# Walking through substitutions in a minibinder against D,D-heptose 1,7-bisphosphate phosphatase

The target is D,D-heptose 1,7-bisphosphate phosphatase from Bacteroidales bacterium, possibly one domain of it.

Target sequence: MRITEHTALFLDRDGVLNVLRQDDYVKCPDELEVLPGVKEAIVLLKERFAHTFIVTNQQGVNKGLMTEEDLHAVHKKLIDEIGEIDHIYYCTERQSAHSFNRKPNIGMALQARRDFPYIRLKECVMVGDSASDMLFGRRAGMTTVLIGPTNAIALKHPNLVDHYYPTLLDFARNISQH

Starting minibinder, 67 residues: QFFDDEDDFFGISSAKFFRGFSKEDWKKYFERMDIDLSDEEIQNIVKGEKYYADFSDEDFSDDDDDR

A model of the two together, with the target as the first chain:
């Protein structure tokens, strides 16, 4: 994997940085649980990537299950625990709205490109735990990294996944060795 | 912040709106949004949208964590 001064890291939140709440959402800070090794991983990754972003679908807001203020409080706790990143991009639209800002659509990648004009999307890296994340990265022309306990998504969709690691820390250690 | 609410073209069924966009359509859109992309970057977006446009929610339903 080639990392240049134009390479930004795009991170999914749920299942990559914090524990994924199955069939539910992280609706307040008390429900946010940072995954083991994530703080160490972020330190390593920030040493290699010019920019680090979070890109997250948060339809729980528009489902009325939490407020945008609740989401900001969750994100404040996240940053307090893992350290500063350059920006958090999020989409509150419901899946049924088919928003261009909602992954797997690339609106949030274009927002980052506008905010940080020195990045080159084709040289960027998307790290996620879902097929939607892999498709987001592929549509944006990025290198795709799958995180999670299994590589089942890579077997089902081999054209969407460039690299697989069980944890974000495994990925970060691999990148930091070179 | 990243798209003003008054100018949030992405917030209205925008994925369907972009289906079938040519390179020229994307270029005009990016100019309106003040996103300074090279011709190569625009071409990569066009290819990605075209190649992966036929993947449906059904193809990712087992892997989608947005419930």
């Amino acid at each position: 994997m080639r990392i240049t001064e134009h390479t930004a890291l795009f991170l999914d939140r749920d299942g990559v940085l914090n524990v994924l709440r199955q069939d539910d959402y992280v609706k307040c800070p008390d429900e946010l649980e940072v995954l083991p090794g994530v703080k160490e991983a972020i330190v390593l990754l920030k040493e290699r990537f010019a920019h680090t972003f979070i890109v997250t679908n948060q339809q729980g807001v528009n489902k009325g299950l939490m407020t945008e203020e609740d989401l900001h409080a969750v994100h404040k706790k996240l940053i307090d625990e893992i350290g500063e990143i350059d920006h958090i991009y999020y989409c509150t639209e419901r899946q049924s709205a088919h928003s261009f800002n909602r992954k797997p659509n690339i609106g949030m990648a274009l927002q980052a490109r506008r905010d940080f004009p020195y990045i080159r999307l084709k040289e960027c890296v998307m790290v996620g735990d879902s097929a939607s994340d892999m498709l987001f990265g592929r549509r944006a022309g990025m290198t795709t990294v799958l995180i999670g306990p299994t590589n089942a998504i890579a077997l089902k969709h081999p054209n969407l996944v460039d690299h697989y690691y069980p944890t974000l820390l495994d990925f970060a250690r691999n990148i930091s060795q070179h | 912040q990243f798209f003003d609410d008054e100018d949030d073209f992405f917030g209205i069924s925008s994925a369907k709106f972009f289906r079938g966009f040519s390179k020229e359509d994307w270029k005009k859109y990016f100019e309106r949004m003040d996103i300074d992309l090279s011709d190569e970057e625009i071409q990569n977006i066009v290819k990605g949208e075209k190649y992966y446009a036929d993947f449906s929610d059904e193809d990712f339903s087992d892997d989608d964590d947005d419930r």

Every structure and outcome below is computed, not measured: each variant is judged from a model of the complex and how favorable its interface looks, so real binding remains unknown.

1. The first variant carries F30L, in the binder's helix 2, and it is a better predicted binder than the starting design. F30 rests against the target's L110, and L30 keeps that contact with a smaller side chain. Elsewhere, the binder's E41 gains a hydrogen bond to the backbone of the target's L121 and a contact with K122, while the binder's D65 no longer sits close to the like-charged D12. A probable reason is that leucine still offers L110 a nonpolar surface. F30L is carried forward.

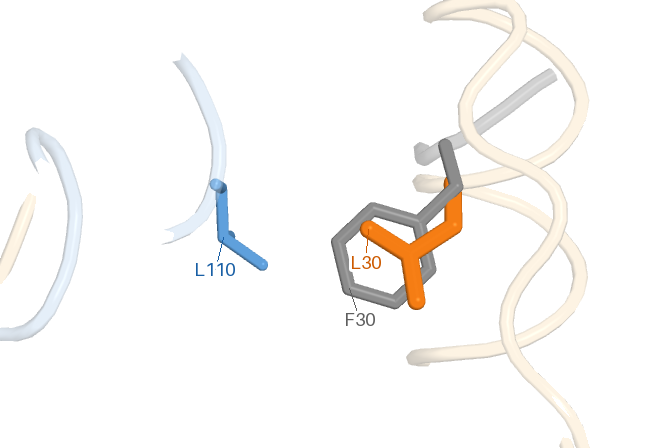
Close-up of F30L beside the target's L110, with the old side chain in gray, the new one in orange and the target in blue. These views use one predicted model apiece and draw its polar contacts as dashes; only those that persist from model to model count as bonds in the text.

2. Next comes E41N, in helix 3 of the binder, and predicted affinity decreases by a large margin. E41 forms a salt bridge, a pairing of opposite charges, with the target's R113. Its side chain also hydrogen-bonds to the backbone of L121 and lies against K122. With N41 the model does not settle on a reliable pose, so no new contacts can be read. Asparagine has no charge to offer R113 or K122, which probably contributes to the loss. The best design so far keeps E41.

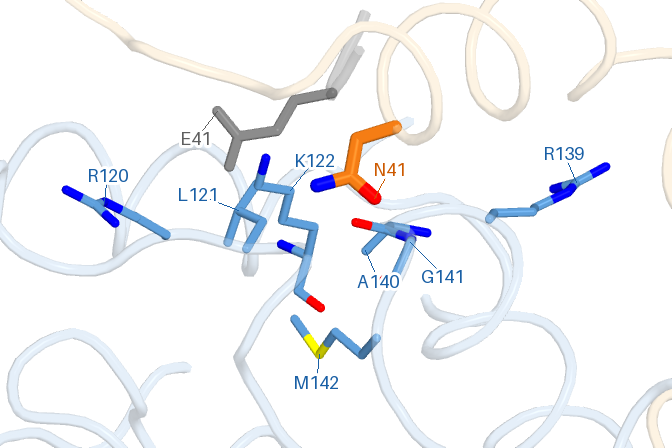
Close-up of E41N, laid onto the earlier design's pose, with the target's L121 and K122 among the residues drawn.

3. A15N changes a loop residue of the binder, and the variant comes out behind in the prediction. A15 shares a backbone-to-backbone hydrogen bond with the target's H98 and touches the ring of F100. N15 has neither contact and lies against the target's N105 instead. The likely cost is that a small nonpolar side chain beside an aromatic ring gives way to a polar one that sits elsewhere. A15 stays.

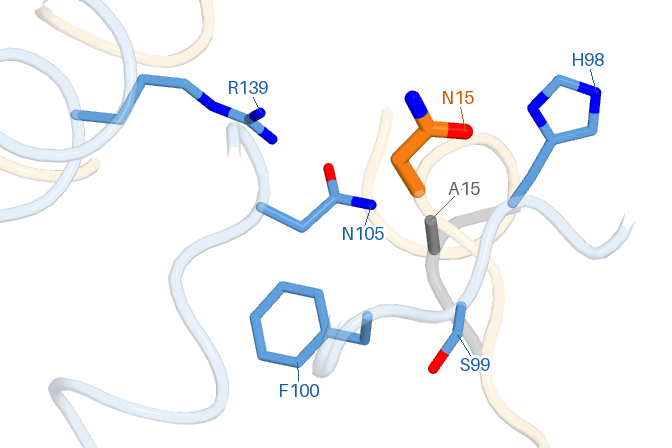
Close-up of A15N, with the target's H98, F100 and N105 among the residues drawn.

4. With I35M, in another binder loop, the variant is expected to be a much weaker binder. I35 nestles against the target's L110 and R114. No dependable pose emerges for M35, so its contacts are unknown. Both side chains are nonpolar, so a change in polarity cannot be the reason, and the contacts do not explain the size of the drop. I35 is retained.

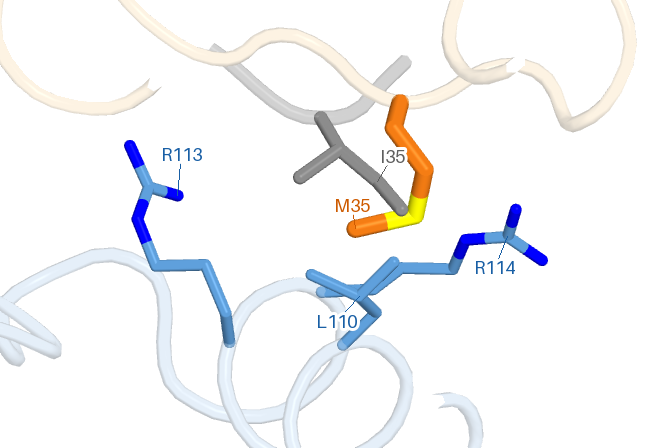
Close-up of I35M, with the target's L110, R113 and R114 drawn.

5. L37E is a substitution two residues further along the same loop, and predicted binding is greatly reduced. L37 lies against the target's R113 and L121. The model gives no trustworthy placement for E37. Opposite charge might seem to suit R113, but glutamate gives up the nonpolar surface that leucine offers L121, and this may be what matters more. The best design so far is unchanged.

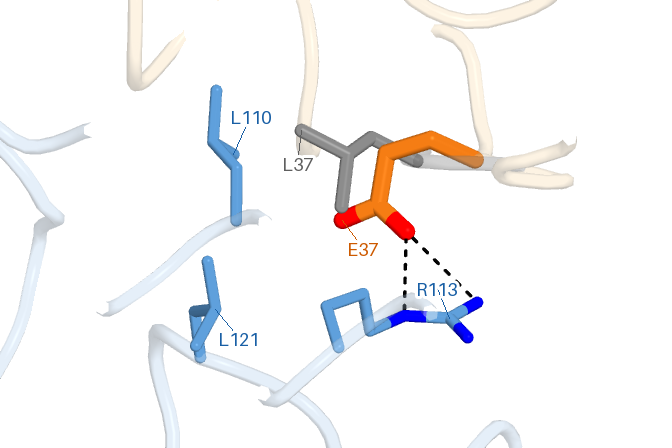
Close-up of L37E, with the target's L110, R113 and L121 drawn.

6. D66Q alters a loop residue near the binder's C-terminus, and predicted binding is essentially unchanged. D66 has no lasting contact with the target in this model. Q66 lies against the target's Y25, yet that added contact brings no clear gain. Removing the negative charge at this position also makes no visible difference here. The substitution is not carried forward.

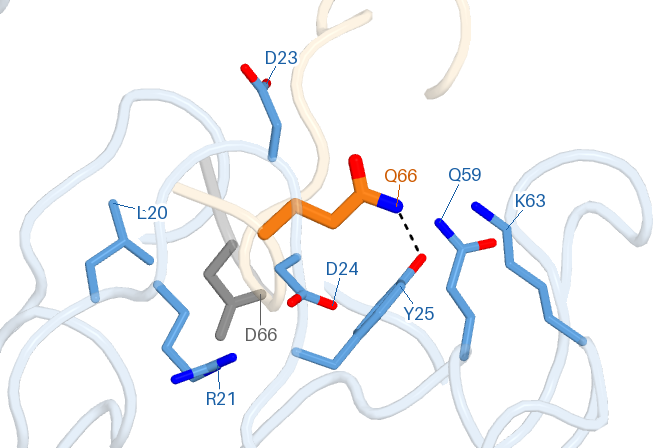
Close-up of D66Q, with the old binder laid onto the new pose and the target's Y25 and its neighbors drawn.

7. D66N tries a shorter neutral side chain at the same position, and this variant comes out ahead in the prediction. Where D66 makes no lasting contact, the side chain of N66 hydrogen-bonds to the backbone of the target's R21. The neighboring R67 of the binder also gains a hydrogen bond from its own backbone to the target's Q59. Q66 is neutral too and brought no gain, so losing the charge is not enough as an explanation; the new hydrogen bonds are the likelier one. D66N joins the best design so far.

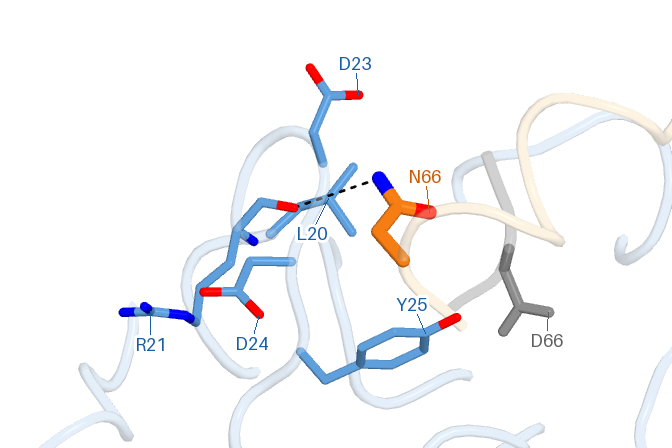
Close-up of D66N, with the old binder laid onto the new pose and the target's R21 among the residues drawn.

8. D62E, in helix 3 of the binder, leaves predicted affinity about where it was. Neither D62 nor E62 has a lasting contact with the target in these models. The substitution keeps the negative charge and only lengthens the side chain, so a neutral result is unsurprising. D62 stays for now.

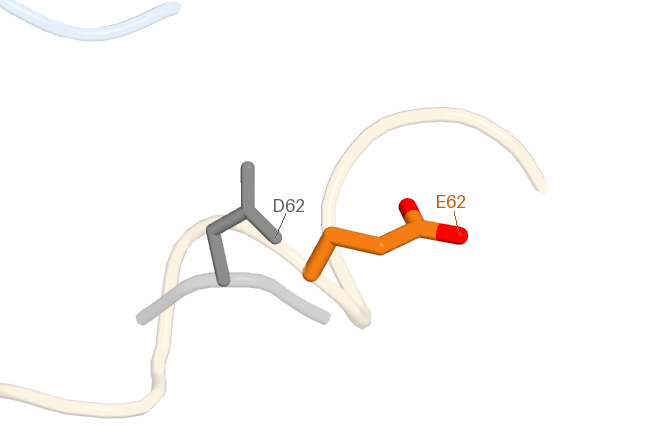
Close-up of D62E, where no target residue is close enough to be drawn.

9. This variant combines L37T, Y52F and D65V, and it is a far poorer predicted binder. Before the change, L37 touches the target's R113, and Y52, in helix 3, lies against L135, R138 and L160. D65 shares a backbone-to-backbone hydrogen bond with D24 but sits near the like-charged D23. No reliable pose is available for the triple variant. L37E also failed in the prediction, which makes L37T a suspect, but nothing here separates the three substitutions. None is kept.

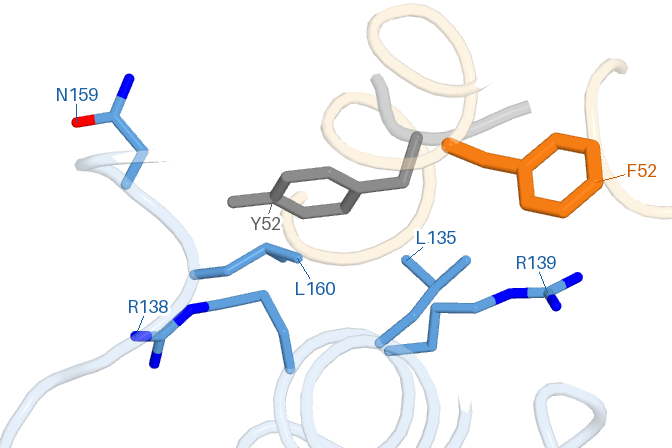
Close-up of Y52F, with the target's L135, R138 and L160 among the residues drawn.

10. F2L, F18L and F55Q arrive together, and the variant is expected to bind much more weakly. Residue 2 has no lasting target contact before or after, and L18 still touches the target's F100 as F18 did. The clearest change is at position 55 in helix 3: F55 lies against L135, H157 and L160, while Q55 has no lasting contact. New hydrogen bonds from the binder's S61 to Q95 and D62 to S132 do not make up for the drop. Losing a nonpolar ring beside two leucines may well hurt, though the substitutions were not tested singly. The best design so far stands.

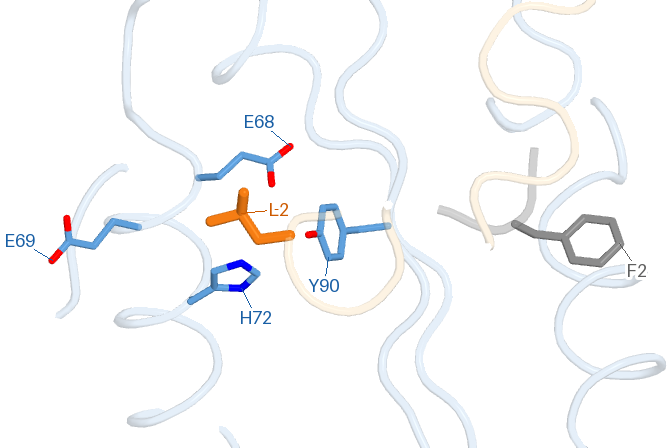
Close-up of F2L, with the old binder laid onto the new pose and the target's E68, E69, H72 and Y90 drawn.

11. G48N, D59I and D62E all fall in helix 3, and together they give a better predicted binder. G48 only grazes the target's R139; N48 lies against it and hydrogen-bonds through its side chain to the backbone of R138. D59 holds a salt bridge with K156, whereas I59 rests against A131, S132 and L135. E62 now forms the salt bridge with K156. One reading is that the helix gains nonpolar contact without giving up that charge pairing. D62E alone made no difference earlier, but then D59 was still present, so credit cannot be divided. All three are carried forward.

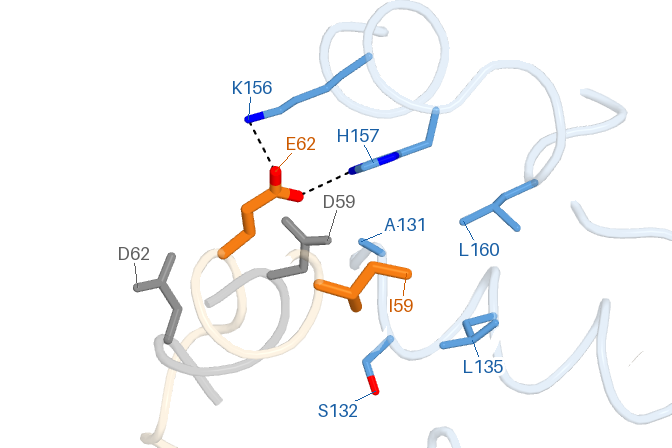
Close-up of D59I and D62E, with the target's A131, S132, L135 and K156 among the residues drawn.

12. R19F, in a binder loop, gives a variant with reduced predicted binding. R19 has no lasting contact with the target, and F19 does little more than brush R139. Meanwhile the backbone hydrogen bond between the binder's A15 and the target's H98 disappears, as does the contact between the binder's E40 and K122. The large nonpolar ring seems to find too little target surface to repay those losses. R19 remains.

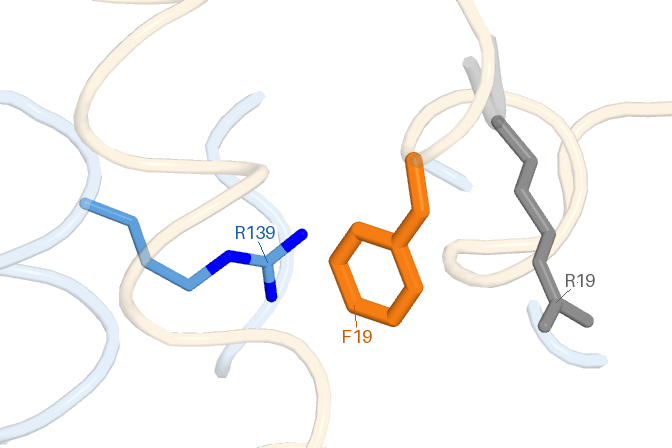
Close-up of R19F, with the target's R139 drawn.

13. S56F, in helix 3, leaves predicted binding about the same. S56 has no lasting contact, while F56 lies against the target's P104, N105, L135 and R139. The binder's Y29 also reaches F100. Against this, S13 and A15 lose their backbone hydrogen bonds to F100 and H98, and A15 loses its touch on F100. Gains and losses may roughly cancel. The best design so far keeps S56.

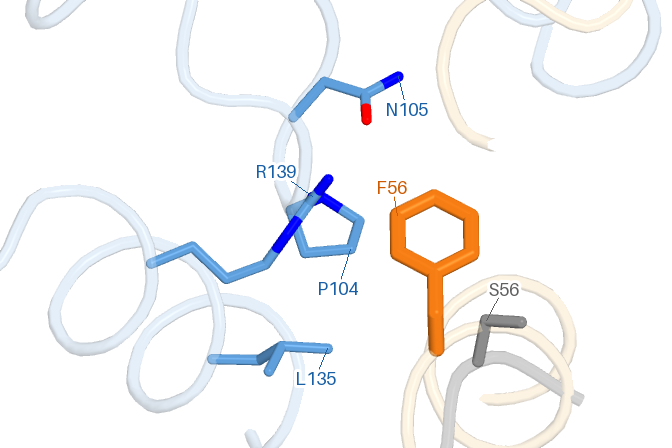
Close-up of S56F, with the target's P104, N105, L135 and R139 drawn.

14. R67V replaces the binder's last residue, and predicted affinity decreases. R67 forms salt bridges with the target's D12 and D129, lies against L20, and hydrogen-bonds through its backbone to Q59 and R102. V67 merely skims D23. The binder's N66 also loses its contacts with R21 and D23, and E40 its contact with K122. Valine has no positive charge for this acidic part of the target, a plausible main cause. R67 stays.

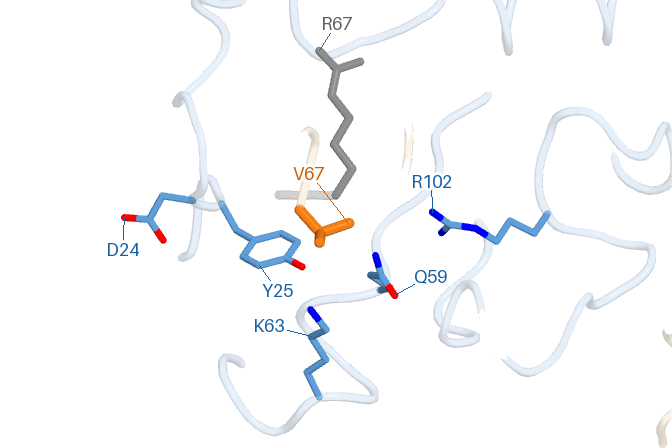
Close-up of R67V, with the old binder laid onto the new pose and the target's Q59 and R102 among the residues drawn.

15. D63I, in helix 3, produces no clear change in predicted binding. D63 lightly touches the target's S130, A131 and S132; I63 sits more firmly against S132 alone. The binder's E40 and N66 lose the same contacts as in the R67V variant, yet here the prediction holds steady, so those losses alone do not explain that earlier drop. D63 is kept.

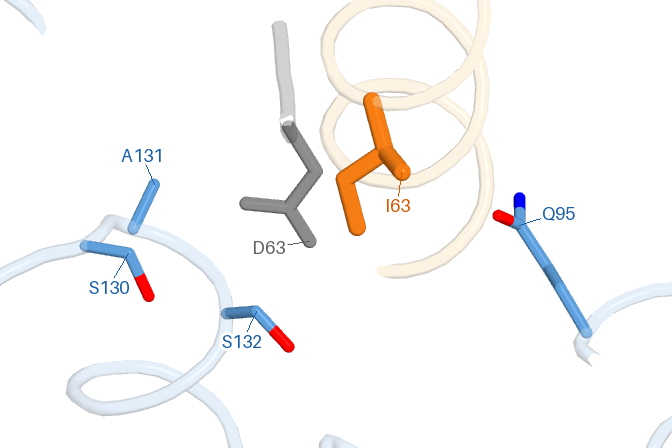
Close-up of D63I, with the target's Q95, S130, A131 and S132 drawn.

16. F60Y, also in helix 3, is expected to make a stronger binder. F60 touches the target's P104. Y60 keeps that contact and adds Q95, H98 and R102, with hydrogen bonds to Q95 from both its backbone and its side chain. The binder's K16 gains a contact with H98, while E40 loses K122 and N66 loses its hydrogen bond to R21. Tyrosine keeps the aromatic ring and adds a polar hydroxyl, which probably suits this mixed surface. F60Y is carried forward.

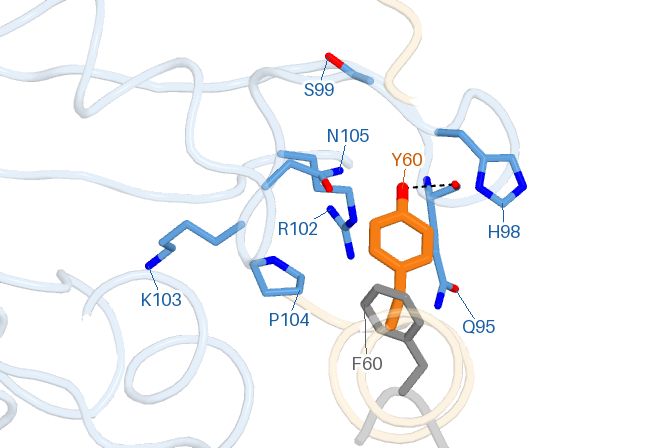
Close-up of F60Y, with the target's Q95, H98, R102 and P104 among the residues drawn.

17. E49Q, in helix 3, makes the variant a far poorer predicted binder. E49 forms a salt bridge with the target's R139, but Q49 scarcely meets it. New hydrogen bonds appear from the binder's Y52 to R138, Y60 to N105 and E62 to H157, and they do not rescue the prediction. Glutamine is close in size but uncharged, so the lost charge pairing is the likely reason. E49 stays.

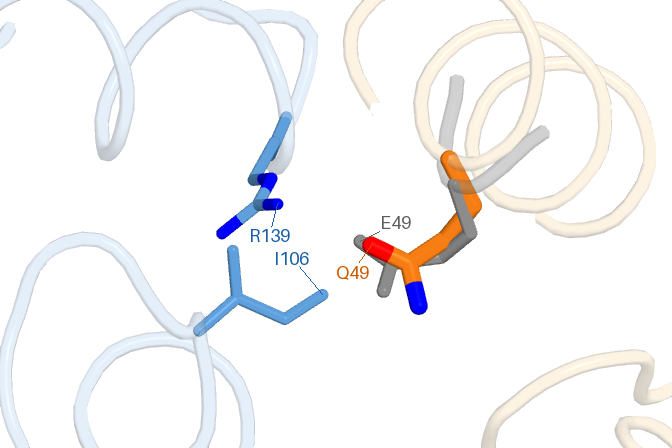
Close-up of E49Q, with the target's I106 and R139 drawn.

The overall best is therefore the design from variant 16, carrying F30L, G48N, D59I, D62E, F60Y and D66N. It is a far better predicted binder than the starting design.

Final sequence: QFFDDEDDFFGISSAKFFRGFSKEDWKKYLERMDIDLSDEEIQNIVKNEKYYADFSDEIYSEDDDNR

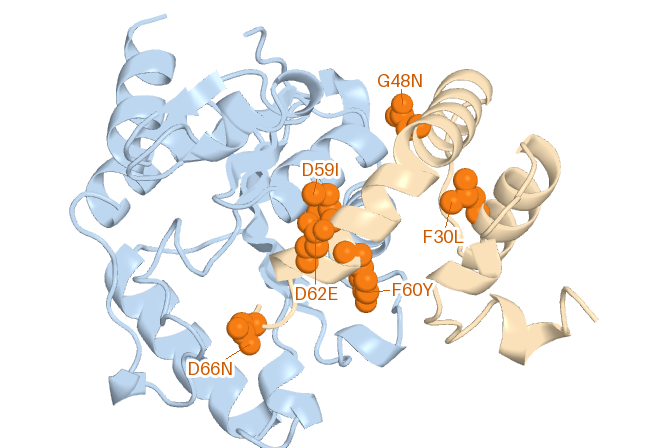
The whole final complex, with the target in pale blue, the binder in pale orange, and the side chains that differ from the start as orange spheres.

What does this target want from a binder? The predictions favor acidic side chains facing its basic patches: E41 toward R113 and E49 toward R139, where neutral replacements did badly. At the other end, they favor a positive R67 near D129. Nonpolar side chains suit the surface around L110 and R113, with leucine at 30, isoleucine at 35 and leucine at 37. Position 35 tolerated not even methionine, for reasons the contacts leave open. Small A15 fits beside F100 and H98, and tyrosine at 60 serves Q95 and its neighbors better than phenylalanine.

Some lessons are less certain. N48, I59 and E62 helped as a group, and F55 and Y52 look worth keeping, but their replacements were tested only in combination. N66 helped when introduced, although its hydrogen bond to R21 is absent from the final model. Positions 56 and 63 accepted nonpolar side chains without clear benefit. What the predictions advise against is neutralizing E41, E49 or R67, putting glutamate at 37, or placing a large nonpolar ring at 19, where it finds little to touch.